# Side-chain swaps in a minibinder against EngB

The target is the probable GTP-binding protein EngB from bacteria.

Target sequence: MKISSARFMKSTTRPDDFPRDQRPEIAFCGRSNVGKSSLLNTLTNVRGLARTSSTPGRTQTINFFVINESMYFVDLPGYGYAKVSKTVRESWGPMIEDYLRNREQLNLAVMIVDSRMAPTDSDVMMKQWLDRCRIPTTVVLTKTDKISNNQLHQALRQGTQTLDTKEIIAFSAVTGAGKDAILARISAATTSDPTVRKTHL

Starting minibinder sequence: NVIEELMDELEAQIHEMVLDPGITLEQVLAHVKKYTEENKDKLGKKEKGFLSFMEDLAKEQNEQMKYYLAEKAKKELGQ

In silico complex, binder last:
């Protein structure tokens, strides 16, 4: 697919404030600051897109961005950040669980892991949660320009095994590697019948 | 997981540092380097990857906080 427009729509913590149309949704998740903003900027070609929605250091929200006036990219709060604040910790789990369990228009989760680090226990827990909710998931290893080919092969094997996934894409915002593969996967998720495609992923 | 614990601890420290409007990126990066050196025995072969990752995290959080504080100041002075 080609992204021709991307804009912030809203931030919220409550299901009754989610967009009410039936546009397909692609959720982005990962440990705080694993390059999620760089990935979103590279995919959409809109600099600072996530920044207009953020309230640093306070309440964590689910952020909705309208893509091509036809779908949402959904920015989920990072789970590493949730560990540093008790208030965020107490609200983060229930908010994310509600979104993942109940949001029928969620077509794909993009789970972001930095290629320089092995997947964390938090990454494993998040992936297991996505699996329990039966959400199609693609893992994206970021910053692959910063590692050797041998390290990349090792990171891909470790990611596949540790996260129990066959869907893993190497990405670099610097070189553009993996951008087209991620967009093709998103396109496939949004052009399919959500009921059938969620069961075949 | 020892490495995840180090990441969580350092991320919290970076977050507190960037709340100070007077903090410079150079000061935050110096802290990251010092923390990494102090924990190099626990990090082992992962030291270089950890340092590179945490430096990128520090740069991003510092930029986001500077942007937030600037926008907040504009709103408080805006008519």
């Amino acid at each position: 697919m080609k992204i021709s427009s991307a804009r912030f729509m809203k931030s919220t913590t409550r299901p009754d404030d989610f967009p009410r149309d039936q546009r397909p949704e692609i959720a982005f998740c990962g440990r705080s600051n694993v390059g999620k903003s760089s990935l979103l900027n590279t995919l959409t070609n809109v600099r600072g897109l996530a920044r207009t929605s953020s309230t640093p250091g306070r309440t964590q929200t689910i952020n909705f961005f309208v893509i091509n006036e036809s779908m949402y990219f959904v920015d989920l709060p990072g789970y590493g950040y949730a560990k540093v604040s008790k208030t965020v910790r107490e609200s983060w789990g229930p908010m994310i669980e509600d979104y993942l369990r109940n949001r029928e228009q969620l077509n794909l989760a993009v789970m972001i892991v930095d290629s320089r680090m092995a997947p964390t226990d938090s990454d494993v827990m998040m992936k297991q949660w996505l699996d329990r909710c039966r959400i199609p998931t693609t893992v994206v290893l970021t910053k692959t320009d910063k590692i050797s080919n041998n390290q990349l092969h090792q990171a891909l094997r470790q990611g596949t095994q540790t996260l129990d996934t066959k869907e893993i894409i190497a990405f670099s915002a610097v070189t553009g590697a993996g951008k087209d593969a991620i967009l093709a996967r998103i396109s496939a998720a949004t052009t399919s019948d959500p009921t059938v495609r969620k069961t075949h992923l | 997981n020892v490495i995840e614990e180090l990441m969580d601890e350092l991320e919290a420290q970076i977050h507190e540092m960037v709340l100070d409007p007077g903090i410079t990126l150079e000061q935050v990066l110096a802290h990251v380097k010092k923390y990494t050196e102090e924990n190099k025995d626990k990090l082992g072969k992962k030291e270089k990857g950890f340092l590179s990752f945490m430096e990128d995290l520090a740069k991003e959080q510092n930029e986001q906080m500077k942007y937030y504080l600037a926008e907040k100041a504009k709103k408080e002075l805006g008519q």

All structures and binding outcomes described here are computational predictions, and none comes from an experiment.

## Binder residues around target R31 and N33

The first candidate combines two swaps in helix 1 of the binder, I3E and E11D, and is expected to be a weaker binder than the starting design. In that design, which serves as the parent sequence until a candidate outranks it, I3 only grazes target M117, while E11 forms a salt bridge with target R31. The candidate cannot be placed on the target with confidence, so its contacts are unknown. Aspartate keeps the negative charge but may be too short to reach R31, and glutamate may be a poor neighbour for methionine. Either swap could be responsible.

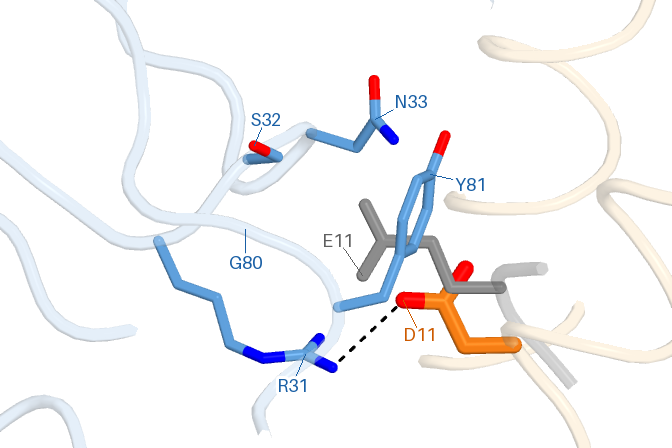
The E11D swap near target R31, N33 and Y81, with the old side chain in gray, the new one in orange and target residues in blue. In every panel, a dashed line is a polar contact in that particular model; a bond that most other predictions lack is treated as absent in the text.

Pairing E11R with Y67V, in helix 3, also gives a candidate that is inferior by the score. In the parent sequence, E11 pairs with target R31 and Y67 rests against target R51, but no reliable arrangement emerges after the swaps. Arginine would bring a positive charge toward R31, and valine lacks the broad ring that tyrosine offers R51. Both are plausible costs, and this candidate does not separate them.

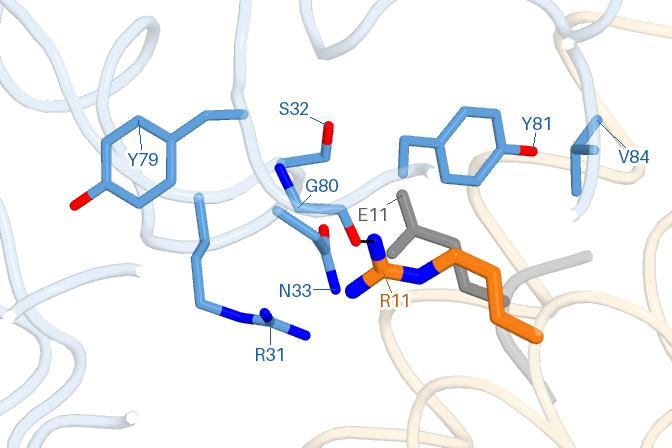
The E11R swap, with nearby target residues including R31, N33 and Y81.

With L57V alone, the design is expected to be a stronger binder. This helix 3 position lies against target N33 both before and after the swap, so the contacts offer no direct explanation. One possibility is that a smaller hydrophobic side chain fits more easily beside this polar loop residue. The candidate becomes the parent sequence.

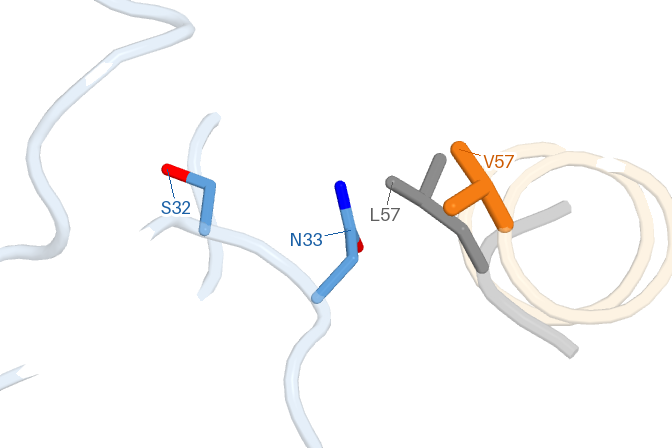
The L57V swap beside target S32 and N33.

## Helix 1 and its polar partners

The next candidate carries D8K and Y68E and is inferior by the score to the new parent sequence. Before the swaps, binder D8 forms a salt bridge with target R31, and Y68, in helix 3, makes only light contact with target P56. The altered complex is too uncertain to interpret. Lysine at position 8 would turn an attraction to R31 into a repulsion, although a cost from replacing the aromatic ring at position 68 cannot be excluded.

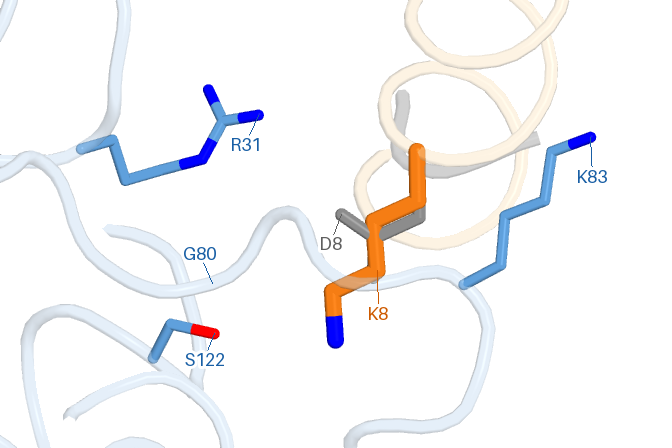
The D8K swap among target R31, G80, K83 and S122.

M7Q is expected to yield a weaker binder. The parent methionine, in helix 1, nestles against target R31 and T120, whereas the glutamine variant has no well-defined placement. The two side chains are similar in length, which suggests that the nonpolar character of methionine matters. It can cover the aliphatic parts of arginine and threonine without burying an amide that needs hydrogen-bond partners.

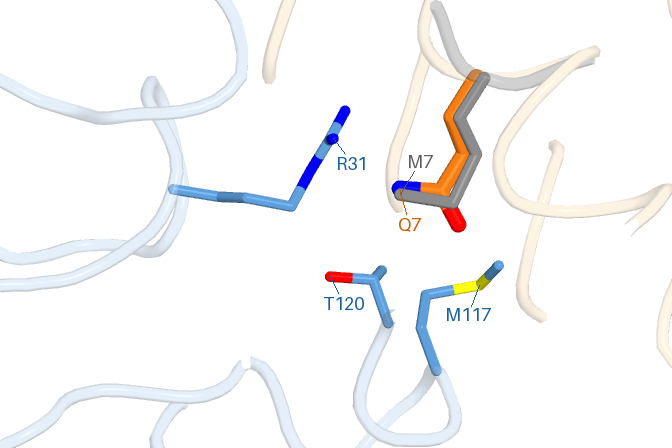
The M7Q swap with target R31, M117 and T120.

One helical turn earlier, E4L produces a candidate that is far inferior by the score. In the parent sequence, E4 forms salt bridges with target R31 and K83 and sits against T120 and D121. It also hydrogen bonds to the target backbone at D121 and S122 and to the S122 side chain. These interactions apparently outweigh the nearby negative charge of D121. No dependable complex is predicted with leucine, whose side chain can supply neither the charge nor the hydrogen bonds.

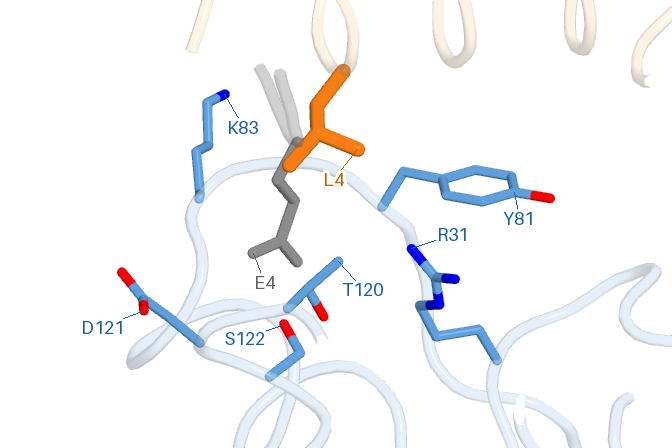
The E4L swap, with target residues including R31, K83, T120, D121 and S122.

At the same position, E4Y is expected to give a weaker binder than the parent sequence, though the decline is less severe than with leucine. Its position on the target is again unresolved. Tyrosine has a hydroxyl capable of hydrogen bonding, but a bulky neutral ring probably cannot reproduce the fit of a carboxylate against target D121 and S122. Glutamate stays at position 4.

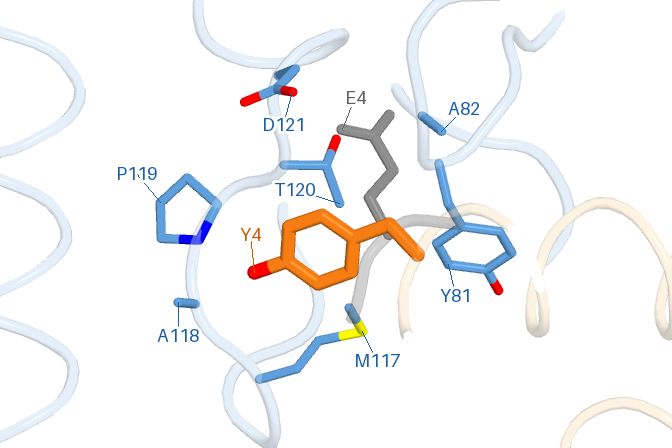
The E4Y swap, with target residues including Y81, M117, T120 and D121.

H15I in helix 1, together with S52W in helix 3, makes the candidate inferior by the score. Binder H15 originally touches target P56 and Y81 and hydrogen bonds to the latter, while S52 hydrogen bonds to target R116 through both its backbone and its side chain. The new contacts cannot be assigned with confidence. Isoleucine lacks the polar ring of histidine, and tryptophan may crowd a site that accommodates serine, but the share of each swap is unknown.

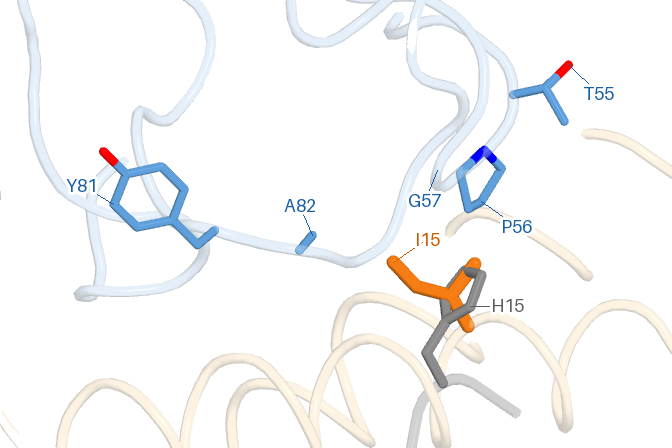
The H15I swap near target P56, G57 and Y81.

## The target's R116–M117 loop and the interface margins

G49N, in helix 3, is superior by the score. Glycine makes only marginal contact with target R116 and M117, whereas asparagine lies against R116 and hydrogen bonds to its backbone. The gain plausibly comes from adding a short polar side chain where the target loop offers an accessible backbone partner. G49N joins L57V in the parent sequence.

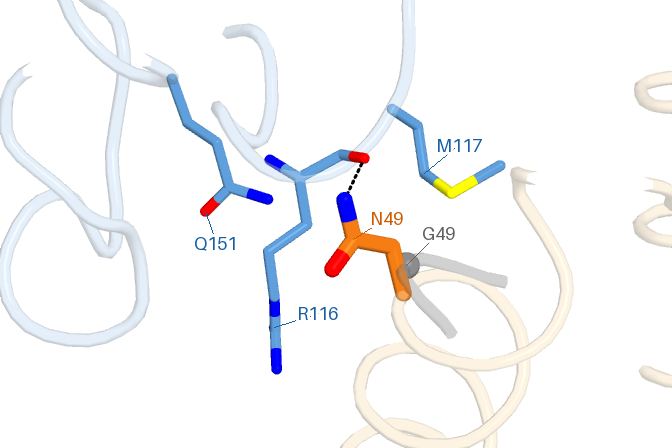
The G49N swap with target R116, M117 and Q151.

A turn away on the same helix, K46N leaves the candidate about level with the parent sequence by the score. Neither lysine nor asparagine keeps a persistent contact with the target. Elsewhere, binder D8 no longer leans on target K83, with no evident cost. The swap is not retained.

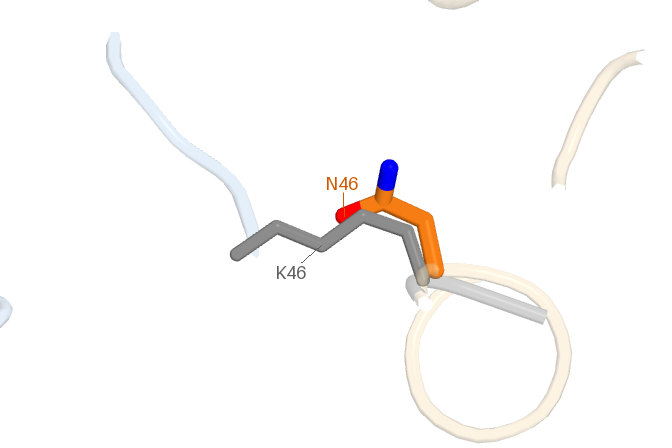
The K46N swap, with no target residue close enough to be drawn.

The conservative swap E5D, in helix 1, is expected to leave binding essentially unchanged. Unlike its neighbour E4, this position has no stable target partner with either side chain, which probably explains its tolerance of shortening. The contact between binder M7 and target T120 disappears without an apparent penalty. The parent sequence keeps E5.

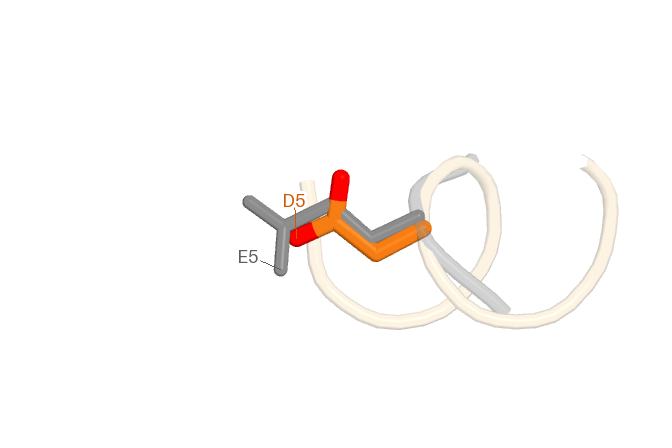
The E5D swap, with no target residue within drawing distance.

The next candidate reduces two helix 3 side chains, through F53V and V57A, and is expected to be a stronger binder. F53 contacts target D114 and M117, whereas V53 contacts R116 and M117. Alanine at position 57 still meets target N33, as valine does. Elsewhere, binder S52 gains close contact with target R116, while helix 1 gives up the packing of M7, D8 and H15 against target T120, K83 and P56, respectively. Smaller side chains may let helix 3 settle more favorably against the target loops, in keeping with L57V, but neither swap can be credited alone. Both are carried forward.

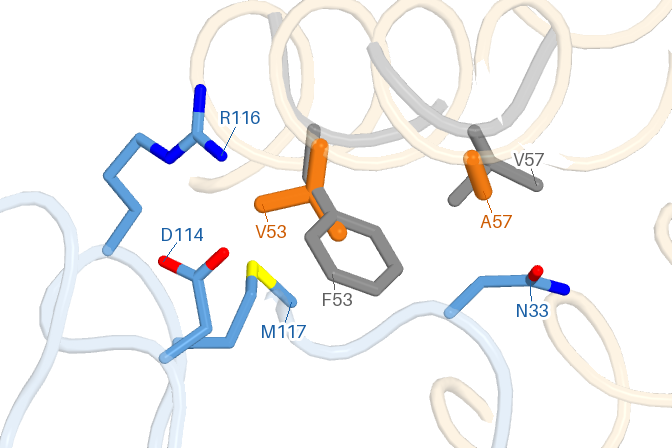
The F53V and V57A swaps with target N33, D114, R116 and M117.

Another replacement of phenylalanine in helix 3, F50V, is inferior by the score. The parent ring only brushes target M117, and valine actually makes fuller contact with it, so the contacts do not explain the decline. Phenylalanine may support the binder's own fold, though this is conjecture. F50 is kept.

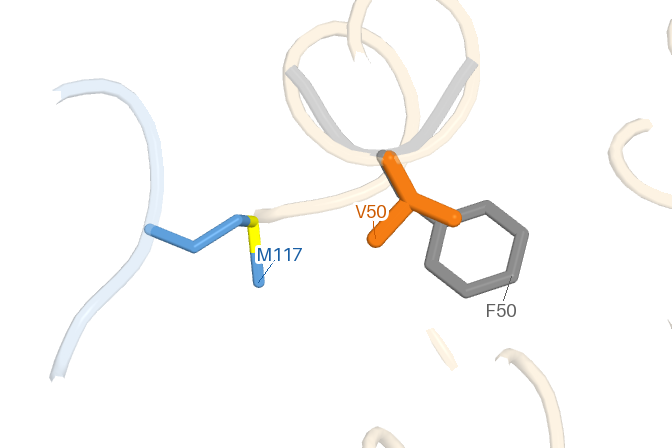
The F50V swap beside target M117.

## Binder glutamates facing target R31 and R51

The charge reversal E4R is expected to make a much weaker binder. In the parent sequence, E4 retains its salt bridge with target R31, its contact with T120 and its hydrogen bonds at D121 and S122. Arginine might seem a natural partner for the acidic D121, yet no trustworthy binding geometry results. Taken with the leucine and tyrosine variants, this suggests that the site favors a negatively charged hydrogen-bond acceptor over a side chain that complements D121.

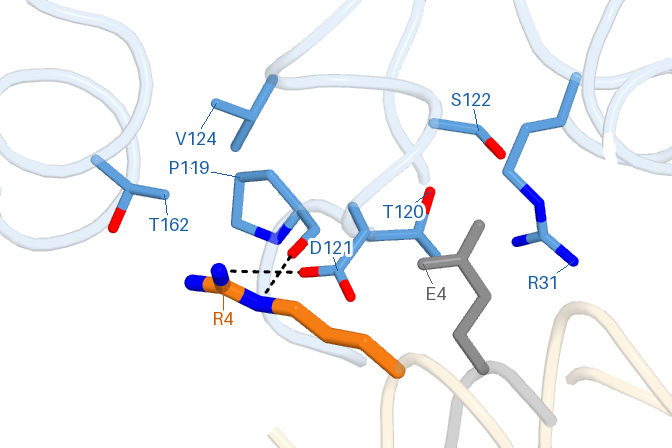
The E4R swap, with target residues including R31, T120, D121 and S122.

E63Y, in helix 3, is roughly equivalent to the parent sequence by the score. Glutamate lies against target R51 and forms a salt bridge with it, while tyrosine makes no lasting target contact. This salt bridge therefore appears to contribute little, as is common for ion pairs exposed to water. The swap is not adopted.

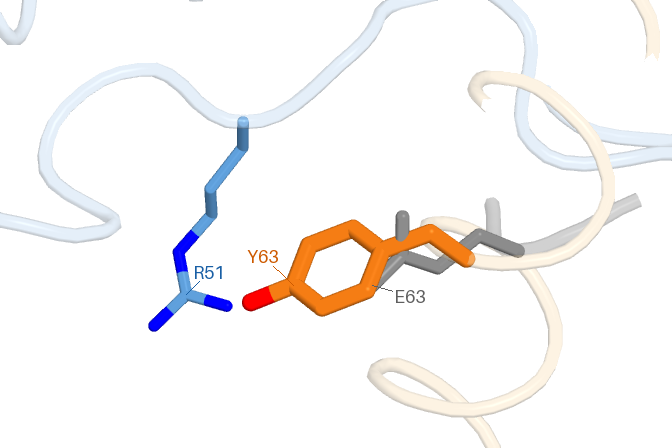
The E63Y swap beside target R51.

With E11Q, in helix 1, the candidate is superior by the score. The salt bridge to target R31 gives way to hydrogen bonds with R31, N33 and the backbone of S32, along with contact with Y81. Binder D8 also gains a hydrogen bond to the backbone of target Y81. Binder E60 and Q64 now hydrogen bond to target N33, while A57 loses touch with it.

Glutamine has the reach of glutamate, but its amide can donate as well as accept hydrogen bonds, which may suit this loop better than a charge does. That reading is compatible with the poorer candidates containing the shorter aspartate or the longer, cationic arginine, although each of those carries a second swap. E11Q is retained.

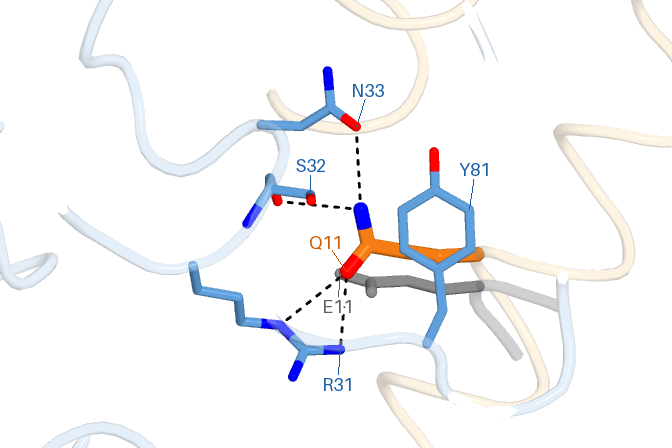
The E11Q swap with target R31, S32, N33 and Y81.

## The interface as a whole

The best design overall differs from the start by E11Q, G49N, F53V and L57A, the last reached by way of valine. It is expected to be a much stronger binder than the starting design, and its interface is predicted with confidence.

Final minibinder sequence: NVIEELMDELQAQIHEMVLDPGITLEQVLAHVKKYTEENKDKLGKKEKNFLSVMEDAAKEQNEQMKYYLAEKAKKELGQ

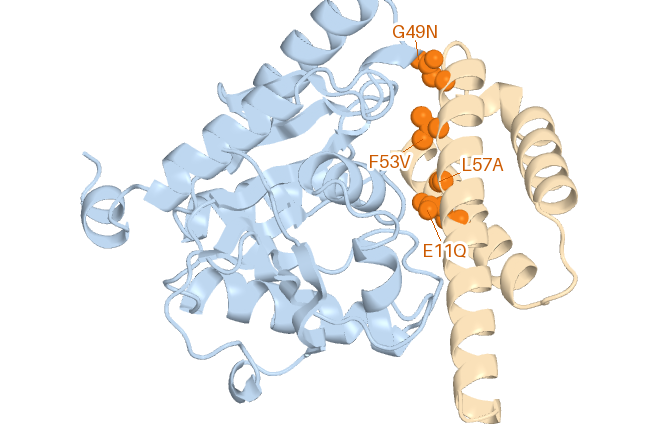
The whole final complex, with the target in pale blue, the binder in pale orange and the side chains that differ from the start as orange spheres.

On binder helix 1, the predictions most clearly favor glutamate at position 4, where it hydrogen bonds to target D121 and S122. They also prefer nonpolar methionine at position 7, against target R31, and glutamine at position 11, which engages target R31, S32, N33 and Y81. Aspartate at position 8 and histidine at position 15 appear worth keeping, although the evidence for them comes only from paired swaps.

On helix 3, the predictions favor asparagine at position 49 for the backbone of target R116, and a small side chain at position 57, with alanine there and valine at position 53 supported as a pair. Binder S52 also engages R116, and D56, which is never varied, forms salt bridges with target R116, K143 and K146. Farther along, polar E60 and Q64 meet target N33, while the larger M65, Y67 and Y68 cover the target surface formed by R51, T52, T55 and P56.

The swaps tried at binder positions 5, 46 and 63 make little predicted difference. The predictions argue against hydrophobic, aromatic or basic replacements for E4, a polar amide at position 7 and valine in place of F50. More tentatively, they disfavor a bulky residue at position 52 and positive charge at positions 8 and 11, where the binder faces target R31.